# Antibody Fv variants against an excisionase family protein

The target was an excisionase family DNA binding protein from Actinomycetes, possibly a single domain of it.

Target sequence: MDSEDRLLTPGEVAALFRVDPKTVTRWAAAGRISSIRTPGGHRRFRESEVKKLLFGERGGPPPEQP

Starting Fv: VH: EVQLVESGGGLVQPGGSLRLSCAASGFTDPLLFMHWVRQAPGKGLEWVGLIIRELEEKIYDPKFQDRATISADNSKNTAYLQMNSLRAEDTAVYYCAREYGYRFDYWGQGTLVTVSS VL: DIQMTQSPSSLSASVGDRVTITCRASRDISNSLNWYQQKPGKAPKVLIYYANRLEEGVPSRFSGSGSGTDYTLTISSLQPEDFATYYCLQNYTSPLTFGQGTKVEIK

Computed backbone of the complex, before any changes:
């Protein structure tokens, strides 16, 4: 169990990529980025997977913002 | 060794088209964000656009959007900039740059495009 | 679109001088600002990102400061190899925009 792996909203992922949240949702629908659905149908994204995509295994911490 | 190498520059006539290439080699961390930046002779830097390669997302400065196309061939680690309807003011050195950690940490040497009648 | 205004457009200074270059954004960019150095005939090279973070391998005489709309690059003791043009870049929102550049000449 990855108890410390935070789940991000589409808006939080969008901030990391500096794109519109709708773009992130479109990526998830196309299977280009992994996502989880809540019981209410909202998408969430594992922070570790998103950061691996952005920064790889090295994982250098970006600025909080953008 | 980590490198970005642009190619495809040259002399073109007004109204013509050109495709520039940016070949990447030696990267061990993500090559996800690839940008195109140009610089007219004696002038400053101007951002053209980017591709988010693995996500197939392209973002352009609006002034280029109707005549520029950015693409990639991920099997060749190469990004492309296609420019159509070229004008004299498009004469510039065109750079590709990798973004990692919110800055352009690697740049190619640039390729010169001259638009002249 | 966010306009970036650099000042001065050029300056001359002696080796050892403290040099400051300013960059003003047309609206708040929340520290999403890079500084680049470009020498004639070469591609730009990043010095500072996120307003005040020094890129690895860049000499510590370079520093960045500022917030909101107003940002500064400082060279604490100018060296002969610092002859170059310096650009700020905002990467807060697309389209990304550069300042017009500041040419630094060594006397």
């Amino acid at each position: 169990m990855d108890s410390e792996d935070r789940l991000l909203t589409p808006g939080e992922v969008a901030a990391l990529f500096r794109v519109d949240p709708k773009t992130v949702t479109r990526w998830a629908a196309a299977g280009r980025i992994s996502s989880i659905r809540t019981p209410g149908g909202h998408r969430r994204f594992r922070e570790s997977e998103v950061k691996k995509l952005l920064f790889g295994e090295r994982g250098g911490p970006p600025p909080e913002q953008p | 060794e980590v490198q970005l190498v642009e190619s495809g520059g040259g002399l073109v006539q007004p109204g013509g088209s050109l495709r520039l290439s940016c070949a990447a080699s030696g990267f061990t961390d993500p090559l996800l964000f690839m940008h195109w930046v140009r610089q007219a002779p004696g002038k400053g830097l101007e951002w053209v656009g980017l591709i988010i390669r693995e996500l197939e997302e392209k973002i352009y400065d609006p002034k280029f959007q109707d005549r520029a196309t950015i693409s990639a061939d991920n099997s060749k680690n190469t990004a492309y900039l296609q420019m159509n309807s070229l004008r004299a003011e498009d004469t510039a050195v065109y750079y590709c740059a990798r973004e990692y950690g919110y800055r352009f940490d690697y740049w190619g040497q640039g390729t010169l495009v001259t638009v002249s009648s | 679109d966010i306009q970036m205004t650099q000042s001065p457009s050029s300056l001359s200074a002696s080796v050892g001088d403290r040099v400051t270059i300013t960059c003003r954004a047309s609206r708040d960019i929340s520290n999403s600002l890079n500084w680049y150095q470009q020498k004639p005939g070469k591609a730009p090279k990043v010095l500072i990102y996120y307003a005040n973070r020094l890129e690895e391998g860049v000499p510590s005489r370079f520093s960045g400061s500022g917030s909101g709309t107003d940002y500064t690059l400082t060279i604490s003791s100018l060296q002969p190899e610092d002859f170059a043009t310096y650009y700020c870049l905002q990467n807060y929102t697309s389209p990304l925009t550069f300042g017009q550049g500041t040419k630094v000449e060594i006397k």

The site combined a helical face (Phe17, Trp27, Leu53, Leu54, Phe55), nearby arginines (Arg18, Arg26, Arg32, Arg58) and a proline-rich tail. Binder residues are marked VH or VL and numbered sequentially along each chain; unmarked residues are the target's. All structures and binding outcomes were computed, and none was checked by experiment. Each variant was built on the baseline, the best design at that point.

## The helical face and its flanking loops

In silico, affinity declined from the baseline with VH Phe33Asp, VH Ile59Phe and VL Arg53Leu. The Fv adopted a different pose. VH Phe33 had rested against Phe17 and Leu54, whereas the aspartate paired with Arg37. VH Phe59 lay along Pro39 to Gly41, and VL residue 53 moved from Pro63 to Pro21. Putting a charge into a hydrophobic contact may have driven the shift.

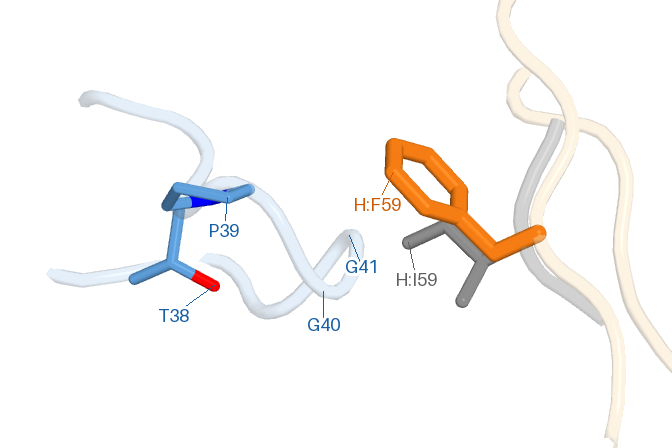
VH Ile59Phe near Pro39, Gly40 and Gly41, with the old binder laid onto the new pose (old side chain gray, new orange, target blue). The close-ups each come from a single predicted structure, whose polar contacts are dashed; the text follows the consensus of the predictions, so the two can differ.

Bearing VH Asp29Met and VH Tyr100Lys, the binder was predicted to bind far less strongly. No reliable pose emerged. VH Asp29 had formed a salt bridge with Arg58, and VH Tyr100 had leaned on and hydrogen-bonded to Arg58 and Phe55, the latter through its backbone. Removing an acid and adding a base probably suited this arginine poorly.

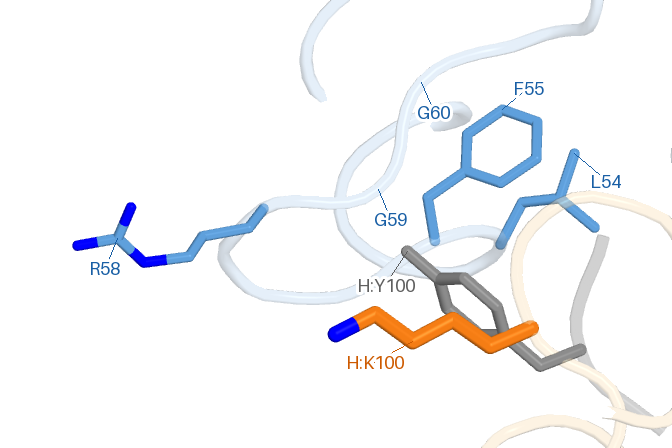
VH Tyr100Lys near Phe55 and Arg58.

With VH Gly101Arg and VH Tyr102Met, the modelled grip was looser. The new arginine reached Phe55 and Pro61, and VL Arg53 gained a salt bridge to Glu64. Methionine kept the Arg18 contact but lost the tyrosine's packing against Phe55 and Pro62 and its hydrogen bond to the Leu16 backbone, which may have outweighed the gains.

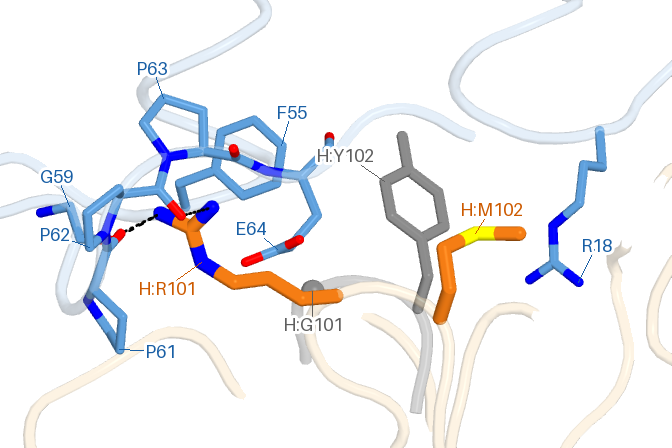
VH Tyr102Met and VH Gly101Arg near Arg18, Phe55 and Pro61.

For VH Ile52Leu with VH Leu55Arg, computed binding was much weaker than the baseline's. The placement became uncertain. Both original residues had touched Trp27, and VH Leu55 also met Phe17, Arg32 and Leu53. Arginine there would plausibly bury a positive charge beside another.

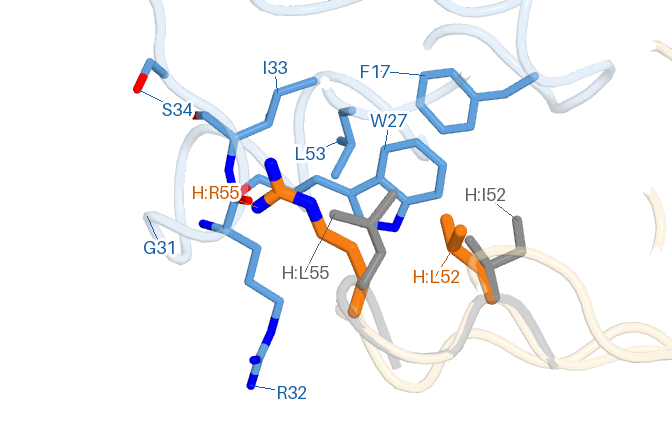
VH Leu55Arg and VH Ile52Leu near Phe17, Trp27 and Arg32, laid onto the earlier pose.

With VH Tyr100Glu and VH Gly101Asp, the modelled binder appeared to bind far less tightly. It found no dependable pose. Although acids might seem suited to Arg58, these replaced the ring resting on Phe55 and the glycine grazing it, probably making the loop too polar.

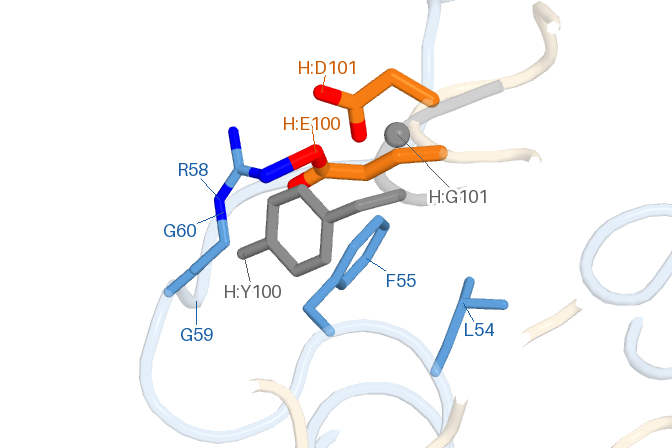
VH Tyr100Glu and VH Gly101Asp near Phe55 and Arg58.

## Around Trp27 and the neighboring arginines

Predicted affinity fell sharply with VH Glu57Leu and VL Asn91Gln. The complex could not be modelled with confidence. VH Glu57 had lain against Thr23 and Trp27, forming a salt bridge with Arg26 and a hydrogen bond to Trp27; leucine can make neither bond. The longer VL glutamine may also have disturbed a backbone hydrogen bond with Arg18.

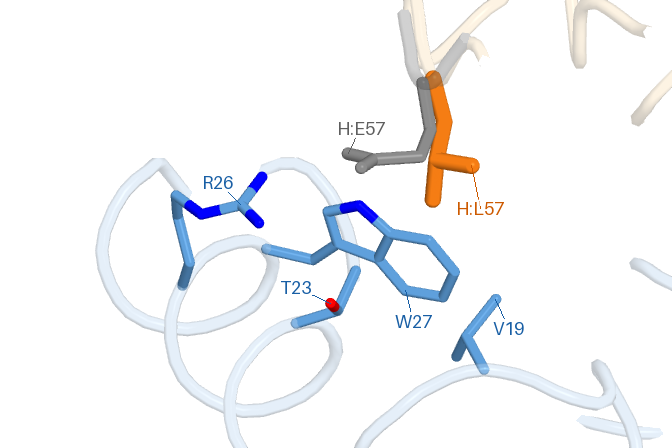
VH Glu57Leu near Thr23, Arg26 and Trp27, laid onto the earlier pose.

Carrying VH Leu55Phe and VH Tyr100Asp, the Fv was expected to bind less strongly. The phenylalanine stayed against Phe17, Trp27 and Arg32 but traded Leu53 for Ile33, while VH Glu56 lost its salt bridge to Arg32. The aspartate only skimmed Leu54 and Phe55, without the tyrosine's hydrogen bonds. Either change could have been costly.

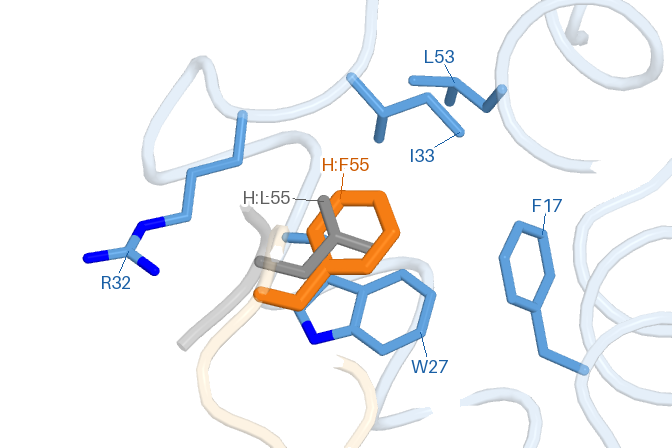
VH Leu55Phe among Phe17, Trp27, Arg32 and Ile33.

The VH Leu32Lys, VH Glu57Asp variant had a much looser predicted grip. Its pose was unresolved. Lysine put a charge where leucine had met Leu53 and Leu54, and the shorter acid may have struggled to reach both Arg26 and Trp27.

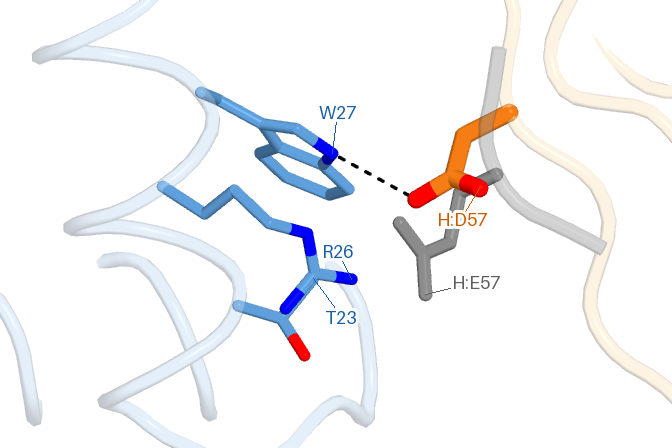
VH Glu57Asp near Thr23, Arg26 and Trp27.

For VH Glu57Val with VL Arg53Phe, modelled binding was far weaker. No trustworthy arrangement was found. Valine removed the carboxylate serving Arg26 and Trp27, a likely cost, though the replacement of the VL arginine beside Pro63 may have contributed.

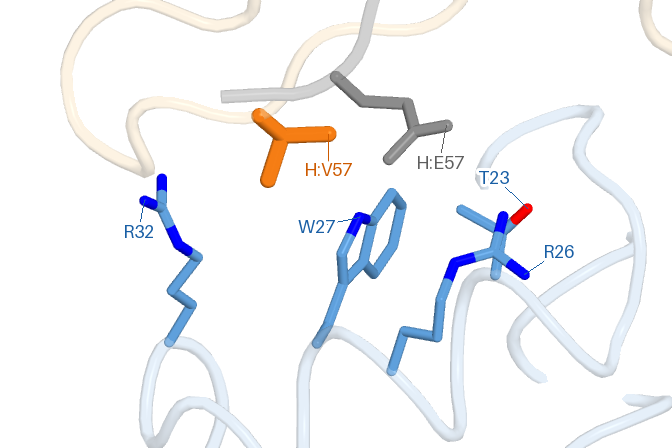
VH Glu57Val near Arg26, Trp27 and Arg32.

With VH Ile52Met, VH Glu54Gln and VL Tyr92Leu, the binder was predicted to bind more tightly, and this became the baseline. Methionine kept the Trp27 contact, VH residue 54 brushed Leu53 instead of Arg32, and VL residue 92 remained marginal at Arg18. Elsewhere, VH Leu32 gained Phe17 and VL Tyr50 gained Glu64. The Fv may have seated better, but no single mutation could be credited.

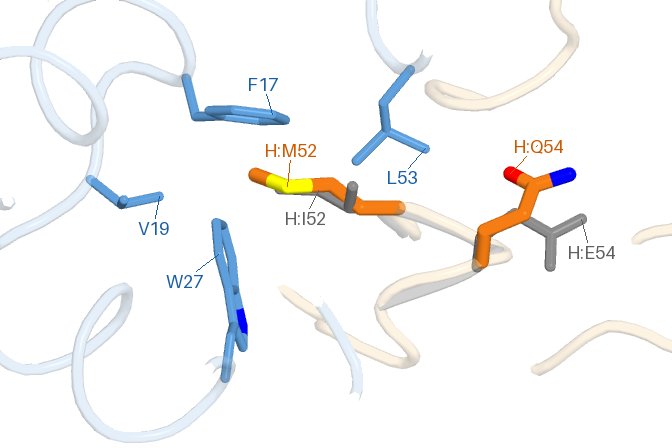
VH Ile52Met and VH Glu54Gln near Phe17, Trp27 and Leu53.

In silico, affinity with VH Leu55Met and VH Glu56Asp was on par with the baseline, which was retained. Methionine held Phe17 and Trp27 but released Arg32 and Leu53, and the shorter acid lost the Arg32 salt bridge. VH Met52 picked up Val19. The Arg32 contacts therefore seemed dispensable here.

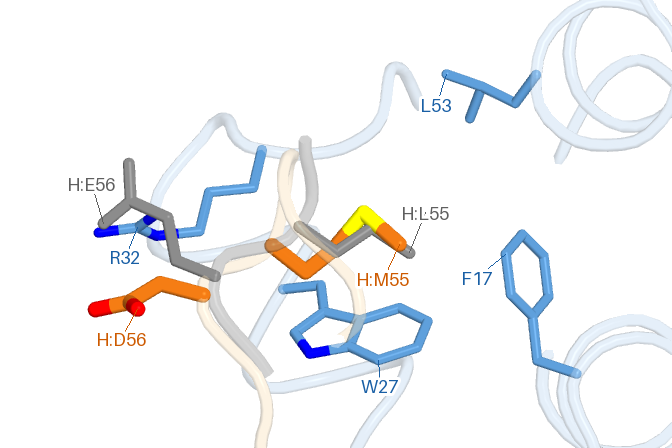
VH Leu55Met and VH Glu56Asp near Phe17, Trp27 and Arg32.

Bearing VH Glu56His, VH Glu57Asp and VH Tyr100Asn, the Fv was computed to bind much less strongly. Its position was uncertain. The mutations removed the acid facing Arg32, shortened the one facing Arg26 and took the ring off Phe55, possibly weakening both sides of the site together.

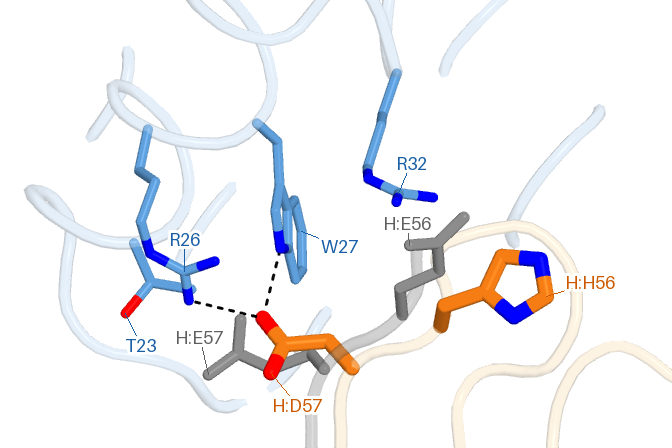
VH Glu57Asp and VH Glu56His near Arg26, Trp27 and Arg32.

## The hydrophobic patch, the tail and supporting positions

With VH Pro30Phe, VH Phe33Tyr and VH Leu55Trp, the predicted grip was far looser. No convincing pose formed. VH Pro30 had sat against Phe55 and Gly56, and the other two residues against Phe17 and its neighbors. Each replacement was larger, suggesting crowding.

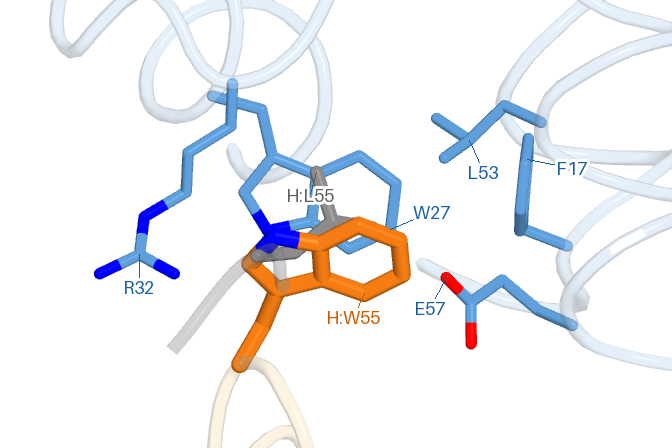
VH Leu55Trp near Phe17, Trp27, Arg32 and Leu53.

For VH Lys58Pro with VL Leu92Tyr, computed binding was much weaker. Neither position made substantial target contact before or after. However, VH Pro30 left Phe55 and Gly56, and VH Asp29 lost Arg58, while VH Glu57 gained a salt bridge to Arg32. Since the VL tyrosine merely restored the starting residue, backbone strain from proline was a plausible but untested cause.

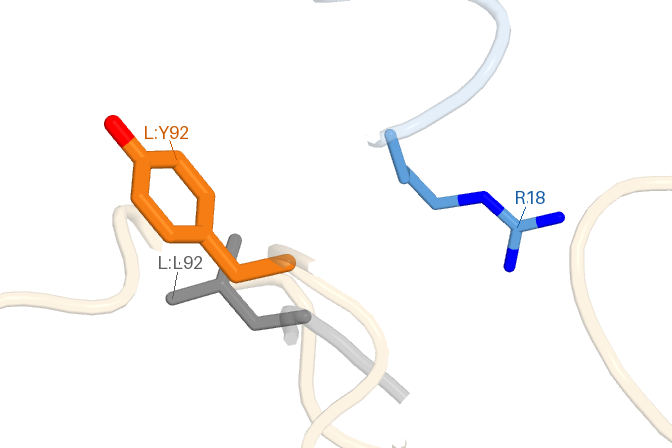
VL Leu92Tyr beside Arg18.

With VH Pro30Val, VL Ser32Ile and VL Arg53Met, the modelled Fv appeared to bind far less tightly. It could not be placed reliably. Methionine could not keep the salt bridge VL Arg53 now made with Glu64, and valine lacked the rigid ring that had met Phe55 and Gly56. The VL serine had only grazed Pro66.

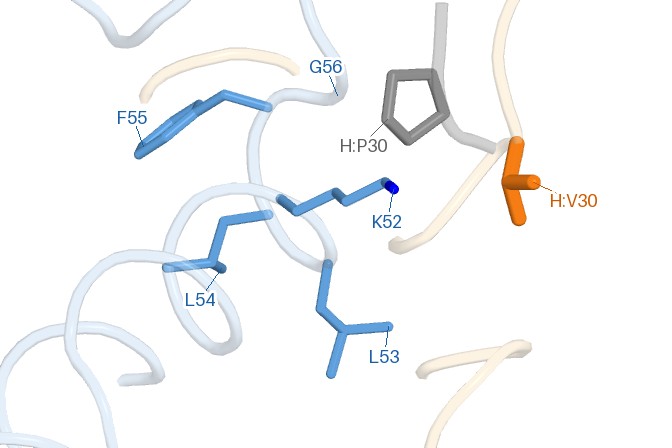
VH Pro30Val near Leu54, Phe55 and Gly56, laid onto the earlier pose.

Predicted affinity declined with VH Phe33Arg, VH Met52Ile and VH Arg53Thr. The new arginine hydrogen-bonded to the Phe17 backbone but gave up the ring's packing against Phe17 and Leu54, and VH Leu32 lost Phe17 and Leu53. Isoleucine still touched Trp27, and VH residue 53 stayed out of steady contact. Lost hydrophobic packing seemed the likeliest explanation.

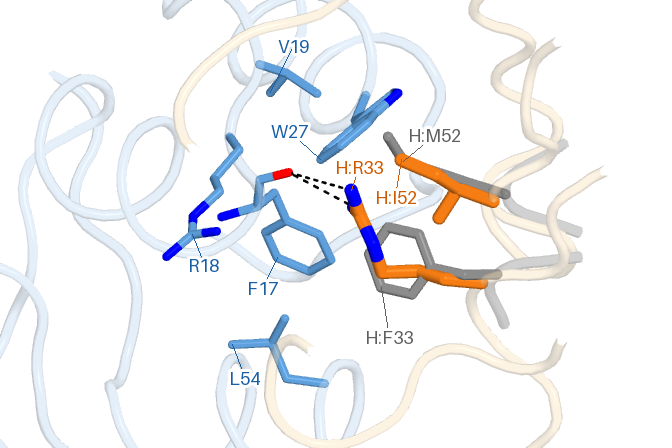
VH Met52Ile and VH Phe33Arg near Phe17, Trp27 and Leu54.

Carrying VH Leu32Trp and VL Tyr50Ile, the binder was expected to bind far less strongly. Tryptophan lay against Phe55 and Gly56 instead of Phe17 and Leu53, apparently displacing VH Pro30, and VH Tyr100 lost its hydrogen bond to the Phe55 backbone. The VL isoleucine kept Glu64 but lost Gln65.

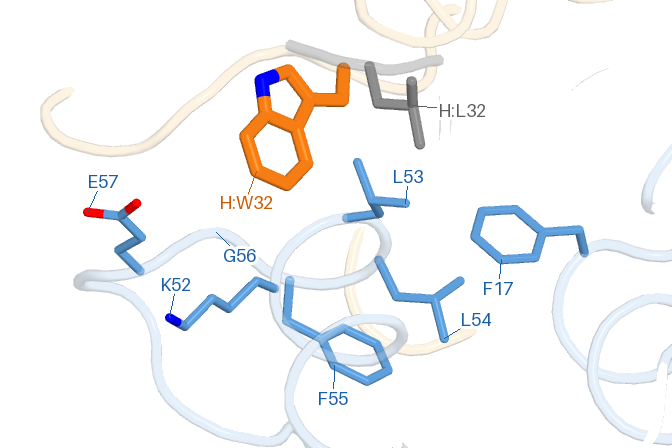
VH Leu32Trp near Phe17, Leu53, Phe55 and Gly56.

With VH Lys58Ile and VL Pro95Leu, the modelled grip was tighter, and this became the baseline. Neither position contacted the target steadily. VL Ser94 gained hydrogen bonds to the Phe17 and Arg18 backbone, while VH Asp29 lost Arg58 and VL Tyr50 lost Gln65. Removing the adjacent proline may have freed the serine, though the two mutations were not separated.

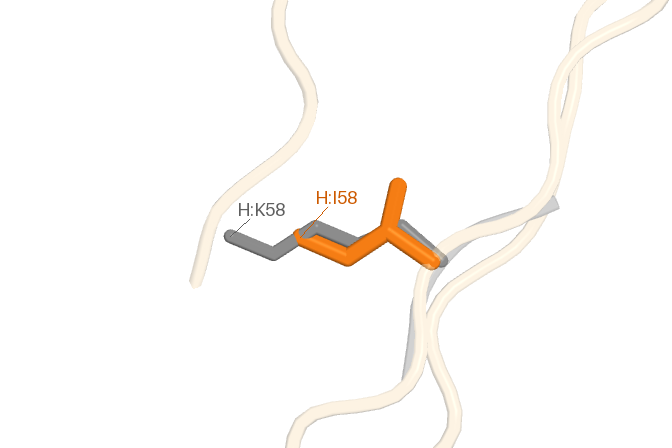
VH Lys58Ile, with no target residue close enough to be drawn.

## What the target wants from a binder

That last variant was the best overall, with a confidently modelled interface and far better predicted binding than the start. It carried VH Ile52Met, VH Glu54Gln, VH Lys58Ile, VL Tyr92Leu and VL Pro95Leu.

Final Fv: VH: EVQLVESGGGLVQPGGSLRLSCAASGFTDPLLFMHWVRQAPGKGLEWVGLIMRQLEEIIYDPKFQDRATISADNSKNTAYLQMNSLRAEDTAVYYCAREYGYRFDYWGQGTLVTVSS VL: DIQMTQSPSSLSASVGDRVTITCRASRDISNSLNWYQQKPGKAPKVLIYYANRLEEGVPSRFSGSGSGTDYTLTISSLQPEDFATYYCLQNLTSLLTFGQGTKVEIK

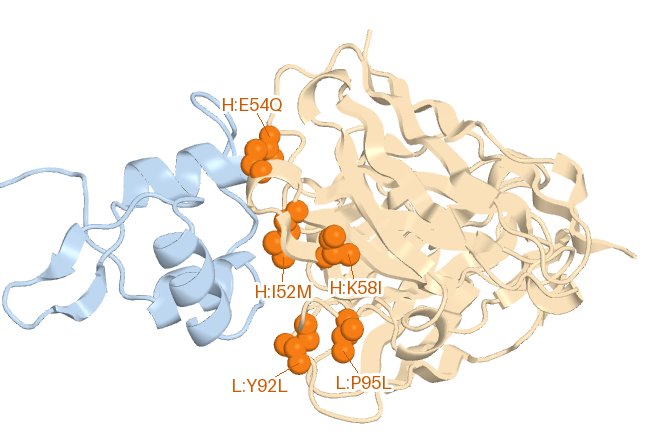
The final complex, with the target pale blue, the binder pale orange and side chains changed from the start as orange spheres.

Because mutations always came in groups, preferences at single positions remained inferences. The predictions favored a snug hydrophobic core of VH Pro30, VH Leu32, VH Phe33, VH Met52 and VH Leu55 against Phe17, Trp27 and Leu53 to Gly56, with methionine tolerated at VH 55. Around it, they favored a long acid at VH 57 for Arg26 and Trp27, and tyrosines at VH 100 and VH 102 that combined packing with hydrogen bonds to the target backbone. VL Tyr50 and VL Arg53 held the tail, while VL Asn91 and VL Ser94 hydrogen-bonded around Arg18.

Salt bridges to Arg32 and Arg58 appeared less important, and both predicted improvements came with the core contacts largely intact. The predictions argued against charges or larger rings in the core, shortening or neutralizing VH Glu57, replacing the VH CDR3 tyrosines, and proline at VH 58.